Biochemist: The target is an ArsR-type helix-turn-helix protein from Halobacteriales, and the binder is a nanobody, numbered sequentially rather than by an antibody scheme.

Target: MVRDLADDAPELQDVLDALDDPACRRIIMELRDPMTARELADATDIPLSTLYRKLDMLSEASLVDERTEIREDGHHTSRYRITVESVNISLTDDREFDVSIDRPPETTDERLERLWTEVRKET

Starting nanobody: QVQLAESGGGLVQPGGSLRLSCSASGGFDDFFRSGWYRQAPGKQRELVASIRGFSYIRTNYADSVKGRFTISRDNVEKRVYLEMNNLKPEDTAVYYCNAKRLATHYWGQGTQVTVSS

Predicted structure:
């Protein structure tokens, strides 16, 4: 099991690096719905190789996540979605900066899909 | 398809040095985070060192290797290195290069490092 490269809460510097980057902010603003890398490149006019670097920054900051599908013919399809509604930066009693990220509320479509999935599991 | 290749492992006496190298298709300057892990027989794979960032580079080290090991990236050679100094028998393990693209981790096949008299 790989521990230190997974899934910890983002570090403040990772969040600051991503939000300071104009291309990262543009990607965030374009992600109203899940999009592929090619769709994002077209919408932002960012070259695909640069886009992947920005998506890495956003993912490390916990502002975007990826869903990857592997099809039977071996092709991979990935879609990226926003995982941030707000970013909170505070100064603790110990005079250290803390960062937290609030996720977007579940949409009606996501709620319905989850409920239908639960019904299918029970049948 | 991303492929990682390690080199530089071998047999060395205690107190000796080795430099591990890792290359990737597309080079490591395209990955926000990469690092070195190791796995000794009968133990879980553990992080040894990591390097992350594009503009503001940050490194992390396992406590057991702090001050003895150094991770670096070379943008000209497009490689990630692990310089290992003052090697000890407990450093004996298979060392793996790792790079992360979004949620996907890529691993090399590993290179054996053996520290023995």
């Amino acid at each position: 099991m790989v521990r230190d490269l997974a899934d910890d809460a983002p570090e403040l510097q990772d969040v600051l690096d991503a939000l300071d980057d104009p291309a990262c902010r543009r990607i965030i603003m374009e992600l109203r719905d899940p999009m592929t890398a090619r769709e994002l490149a077209d919408a932002t006019d960012i070259p695909l190789s640069t886009l992947y670097r920005k998506l890495d920054m956003l993912s490390e900051a916990s502002l975007v996540d990826e869903r990857t599908e592997i099809r039977e013919d071996g092709h991979h399809t990935s879609r990226y979605r926003i995982t941030v509604e707000s970013v909170n930066i505070s100064l603790t009693d110990d005079r250290e900066f803390d960062v937290s990220i609030d996720r977007p509320p579940e949409t009606t479509d996501e709620r319905l899909e989850r409920l239908w999935t639960e019904v299918r599991k029970e049948t | 398809q991303v492929q990682l290749a390690e080199s530089g492992g071998g047999l060395v006496q205690p107190g000796g040095s080795l430099r591990l190298s890792c290359s990737a298709s597309g080079g490591f300057d395209d990955f926000f985070r990469s690092g070195w892990y190791r796995q000794a027989p009968g133990k879980q794979r553990e992080l040894v060192a990591s390097i992350r960032g594009f503009s503001y580079i940050r490194t992390n080290y396992a406590d057991s290797v702090k001050g003895r090991f150094t991770i670096s990236r070379d943008n000209v050679e497009k490689r990630v290195y692990l310089e290992m100094n003052n090697l000890k028998p407990e450093d004996t393990a298979v060392y793996y290069c790792n790079a992360k693209r979004l949620a996907t981790h890529y691993w090399g096949q590993g290179t054996q490092v053996t520290v023995s008299s």

Where is the site?

Structural biologist: On a largely helical, acidic surface that includes target D14, D17, D56 and E60, alongside R53 and M57. All structures and binding changes here are computed, not measured.

Biochemist: Tighter or looser binding after F31V with Y56I?

Structural biologist: Far looser, by prediction, with no reliable pose. Binder F31 only grazes target D56, and binder Y56 grazes target Q13 and D17, so these contacts hardly explain it. The starting design stays.

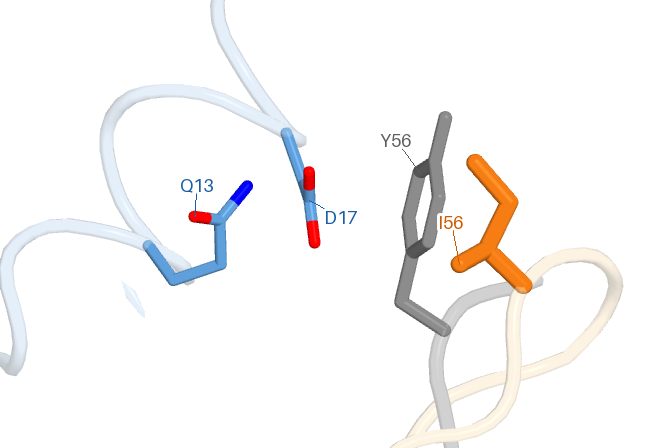
Y56I near target Q13 and D17, with the old side chain gray, the new one orange and target residues blue. Throughout, dashed lines are the polar contacts of just the one model drawn; the text counts only contacts that most of the models share.

Biochemist: After L102I and A103S, does binding go down?

Structural biologist: No, it is predicted to go up, and both carry forward. In CDR3, I102 keeps leucine's packing on target L55 and Y80 and its backbone hydrogen bond to D56, adding packing on Y52, D56 and E66. S103 hydrogen-bonds to target E66 through both backbone and hydroxyl, where alanine barely reaches. Either mutation could be responsible.

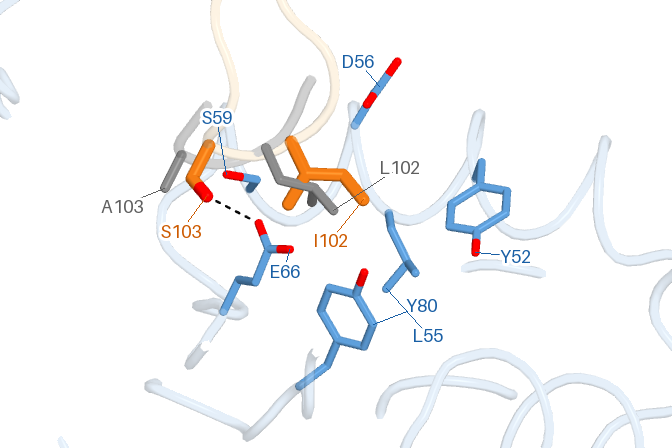
L102I and A103S with target Y52, L55, D56, S59, E66 and Y80.

Biochemist: Does Y56R with I102G reduce affinity?

Structural biologist: Yes, predicted affinity falls, so neither stays. Binder R56 gains a salt bridge to target D17, but G102 retains only the backbone bond to target D56. Losing the hydrophobic packing probably outweighs the new charge pair.

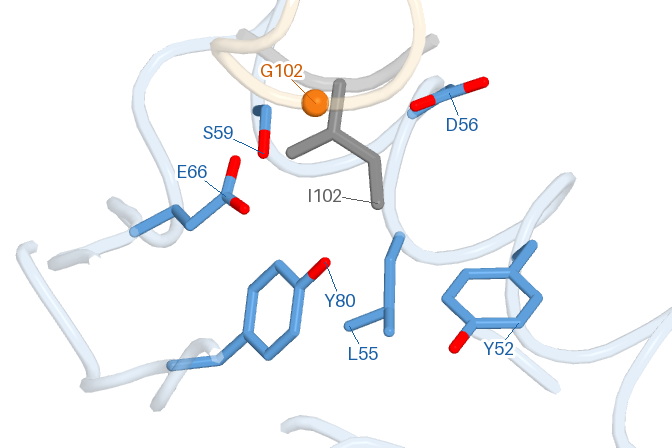
I102G with target Y52, L55, D56, S59, E66 and Y80.

Biochemist: Would F32H, F54T and Y56W together be worth keeping?

Structural biologist: No, modelled binding declines sharply and the pose becomes uncertain. Binder F32 and F54 flank target M57, and smaller, more polar replacements may cover it poorly. Tryptophan also changes the ring lying against target Q13, so the blame cannot be assigned.

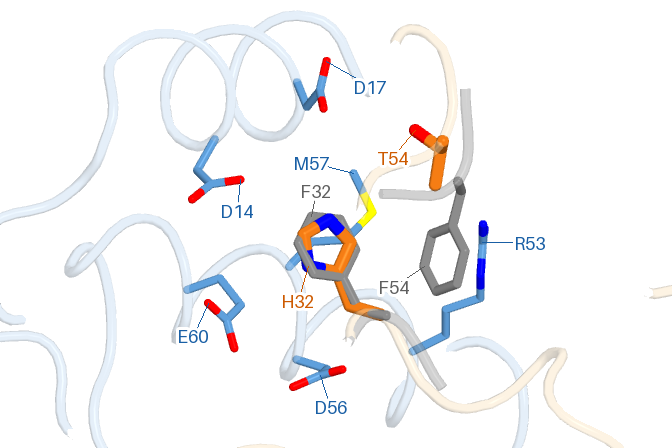
F32H and F54T with target D14, D17, R53, D56, M57 and E60.

Biochemist: Does the F54L, R101P mutant bind more tightly than the best design so far?

Structural biologist: No, it is expected to be much weaker, and no trustworthy complex emerges. Binder R101 forms a salt bridge with target D56 and hydrogen-bonds to the backbone of Y52. Proline can do neither and may distort CDR3, while leucine removes the ring resting on target R53 and M57.

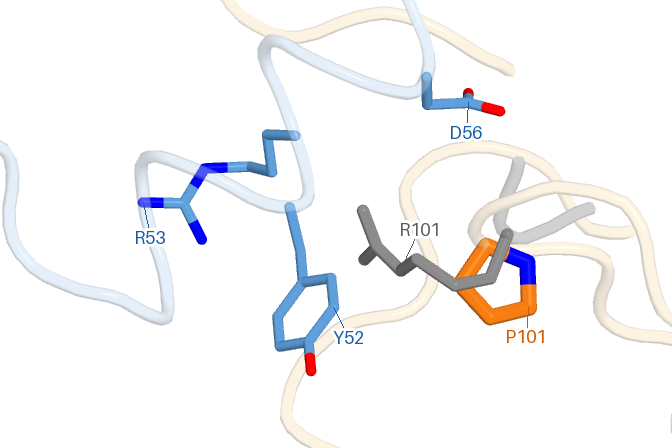
R101P with target Y52, R53 and D56.

Biochemist: Tighter or looser with F32R, Y56T and R101L?

Structural biologist: Much looser in the prediction, with no dependable placement. Leucine cannot pair with target D56, threonine removes the ring on Q13, and arginine puts a charge where binder F32 covers M57. Any of these could contribute.

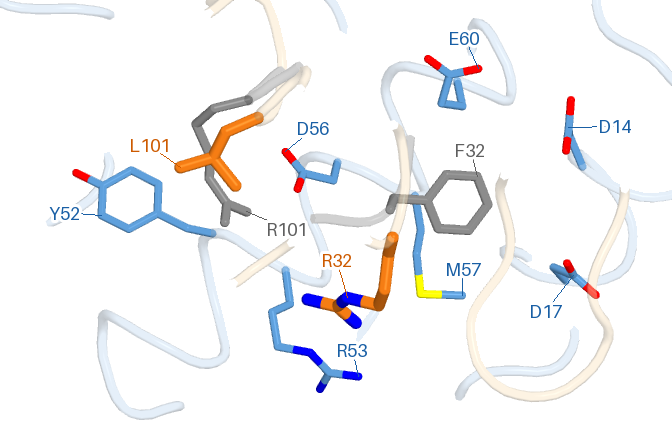
F32R and R101L laid onto the earlier design's pose, with target D14, D17, Y52, R53, D56, M57 and E60.

Biochemist: Does binding drop after F32Y, R52V and F54Y?

Structural biologist: No, computed binding rises, and all three are adopted. Binder Y32 keeps the ring's packing and adds hydrogen bonds to target D14 and D17. Y54 still lies on target R53 and M57 and now hydrogen-bonds to the R53 backbone. V52 gives up arginine's salt bridges to target E11 and D14. The hydroxyls plausibly compensate, since tyrosine can cover a greasy patch while bonding to its polar rim.

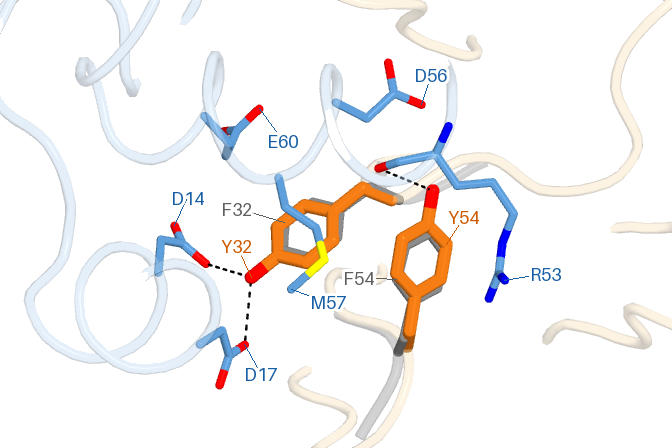
F32Y and F54Y with target D14, D17, R53, D56, M57 and E60.

Biochemist: Do R33K, K100R and H105S lower affinity?

Structural biologist: Yes, the model has it lower, so they are dropped. Binder positions 33 and 100 both keep their salt bridges to target E60, and 105 has no steady contact either way. But binder Y32 loses its packing on target D56, and Y54 its bond to R53, suggesting a subtle shift in fit.

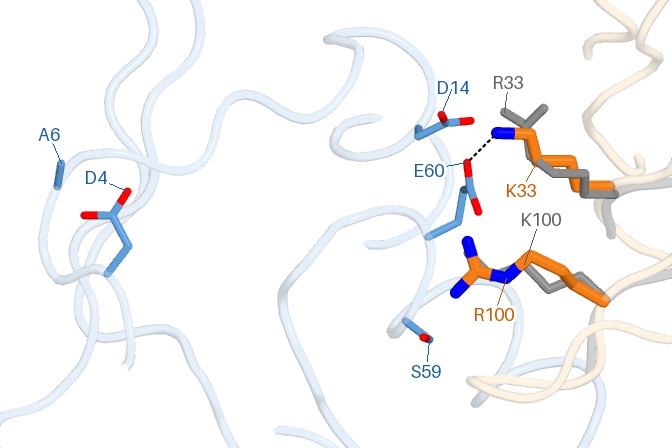
K100R and R33K with target D4, A6, D14, S59 and E60.

Biochemist: Would Y56R with R58E be worth adopting?

Structural biologist: No, predicted binding falls steeply, leaving no credible pose. Binder R58 in CDR2 bridges target D14 and D17, and glutamate would face them with like charge. That is the likelier culprit, since the earlier mutant containing Y56R still docks.

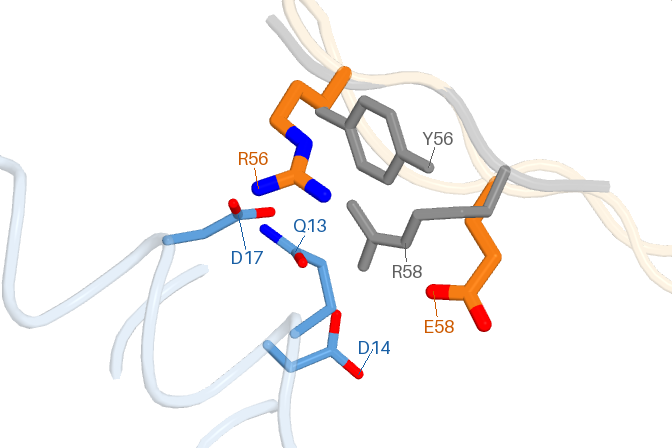
R58E and Y56R laid onto the earlier design's pose, with target Q13, D14 and D17.

Biochemist: Does the F28I, F31Y mutant bind more tightly than the best design so far?

Structural biologist: Yes, it is predicted to, and it takes over. The contacts don't explain why: binder position 28 has no steady partner, and 31 only brushes target D56 with either ring. An effect on the shape of CDR1 is possible.

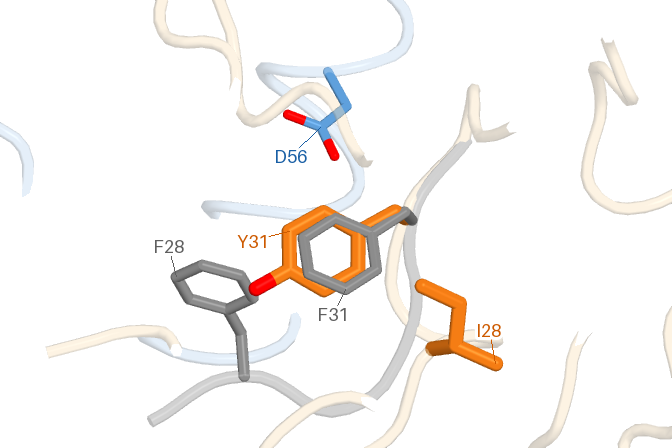
F31Y and F28I with target D56.

Biochemist: Tighter or looser after Y32E and R101D?

Structural biologist: Far looser, as modelled, and the binder finds no convincing position. Both mutations bring negative charge to acidic partners: binder 32 faces target D14, D17 and E60, and 101 faces D56. Repulsion probably compounds the loss of the ring and the salt bridge.

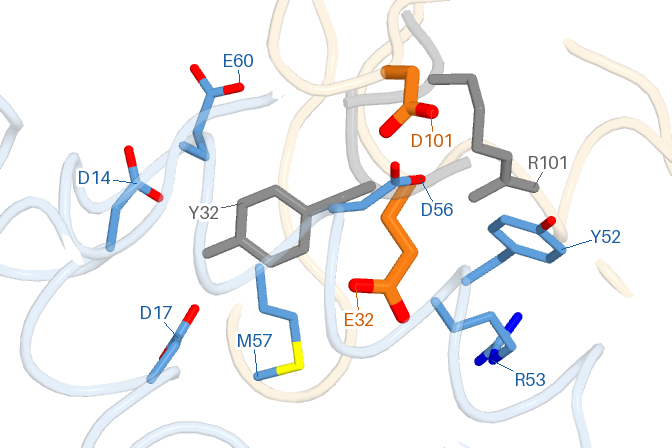
Y32E and R101D laid onto the earlier design's pose, with target D14, D17, Y52, R53, D56, M57 and E60.

Biochemist: Does binding go down with Y31F and H105E?

Structural biologist: Yes, predicted binding drops a long way, so Y31 and H105 stay. Neither position changes its own contacts, though binder D29 loses its backbone bond to target R53. The missing hydroxyl or the extra negative charge may matter, but the size of the drop is unexplained.

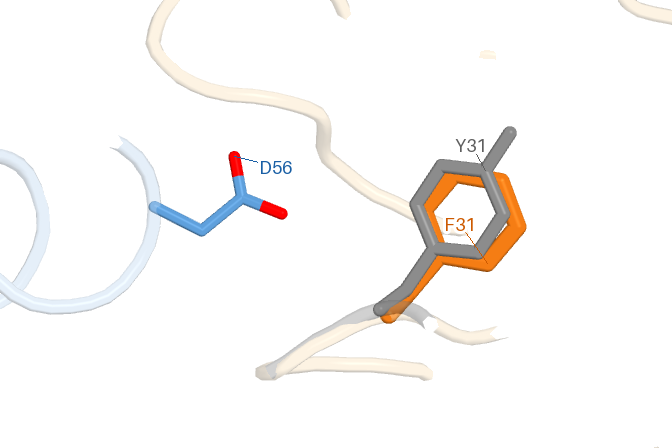
Y31F with target D56.

Biochemist: Does D29R with R101N reduce affinity?

Structural biologist: Yes, computed affinity is reduced. Binder N101 barely reaches target D56. R29 takes over the salt bridge to D56 and packing on Y52, but loses aspartate's backbone bond to target R53. Supplying the charge from CDR1 apparently falls short of the original arrangement.

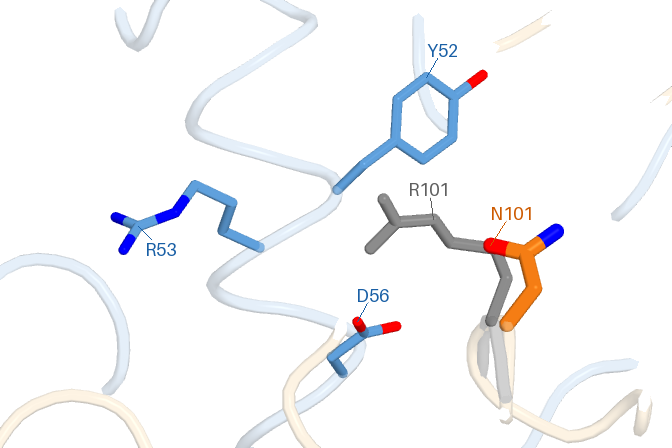
R101N with target Y52, R53 and D56.

Biochemist: Are D30E, R58Q and R101Y worth keeping?

Structural biologist: No, binding is expected to decline greatly. Binder E30 still pairs with target R53. Q58 and Y101 keep their packing but lose the salt bridges to target D14, D17 and D56, and binder S103 loses its backbone bond to E66. Packing alone seems a poor substitute for charge here.

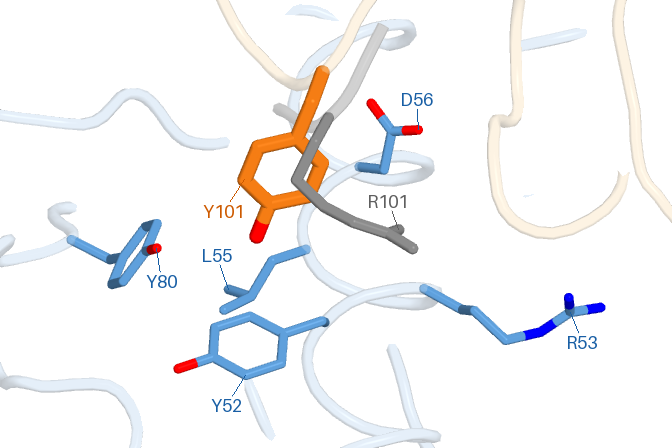
R101Y with target Y52, R53, L55, D56 and Y80.

Biochemist: Does the V52I, I102V mutant bind more tightly than the best design so far?

Structural biologist: No, predicted binding is essentially unchanged, and neither is adopted. Binder 52 still only skims target D14. V102 loses touch with target Y52 but keeps the packing on L55, E66 and Y80 and the backbone bonds to D56 and S59, which appears sufficient.

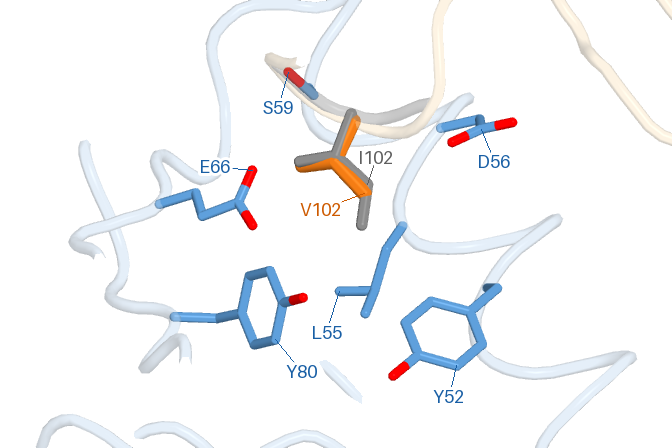
I102V with target Y52, L55, D56, S59, E66 and Y80.

Biochemist: Tighter or looser with Y32F, Y54F and I102G?

Structural biologist: Much looser, the prediction says. Binder F32 cannot hydrogen-bond to target D14 and D17, and G102 again sheds its packing, while F54 packs as tyrosine does. The contacts point to 32 and 102, without separating them.

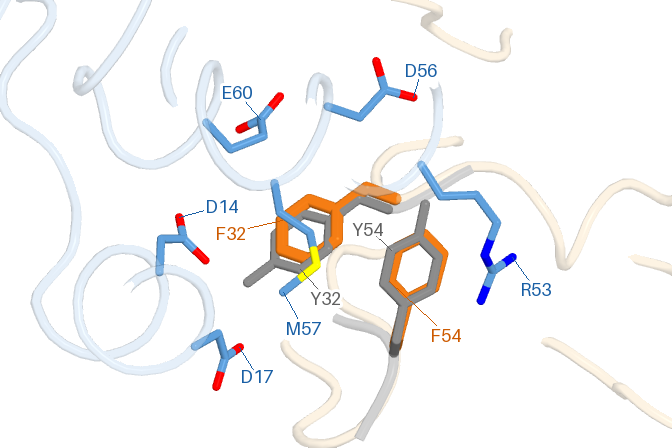
Y32F and Y54F with target D14, D17, R53, D56, M57 and E60.

Biochemist: Which design is best overall?

Structural biologist: The one carrying F28I, F31Y, F32Y, R52V, F54Y, L102I and A103S. It is predicted to bind far better than the start, with a confidently modelled interface.

Final nanobody: QVQLAESGGGLVQPGGSLRLSCSASGGIDDYYRSGWYRQAPGKQRELVASIVGYSYIRTNYADSVKGRFTISRDNVEKRVYLEMNNLKPEDTAVYYCNAKRISTHYWGQGTQVTVSS

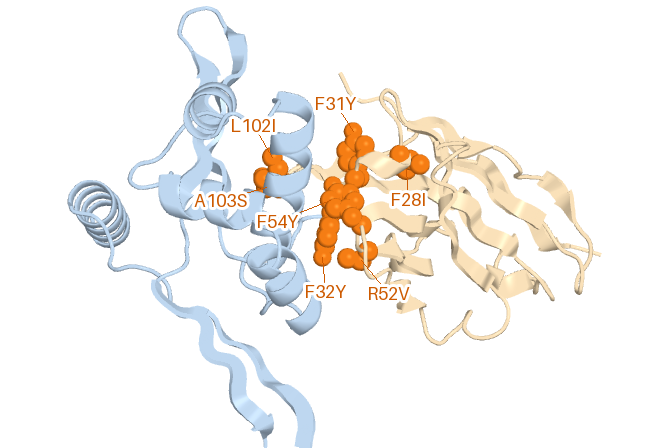
The whole final complex, with the target pale blue, the binder pale orange and side chains that differ from the start as orange spheres.

Biochemist: So what does this target want from a binder?

Structural biologist: The predictions favor positive charges matched to its acids: binder R58 for target D14 and D17, R101 for D56, and R33 and K100 for E60. Binder D30 pairs with target R53. They favor aromatic rings at binder 32 and 54 around target M57, with the hydroxyl of Y32 reaching D14 and D17. Binder 102 suits a branched hydrophobic side chain against target L55 and Y80, and serine at 103 can hydrogen-bond to E66.

They disfavor acids at binder 32, 58 or 101, removing the arginine at 58 or 101, and glycine at 102. Because every mutant combines mutations, these preferences are inferences, and even positions with little contact deserve care.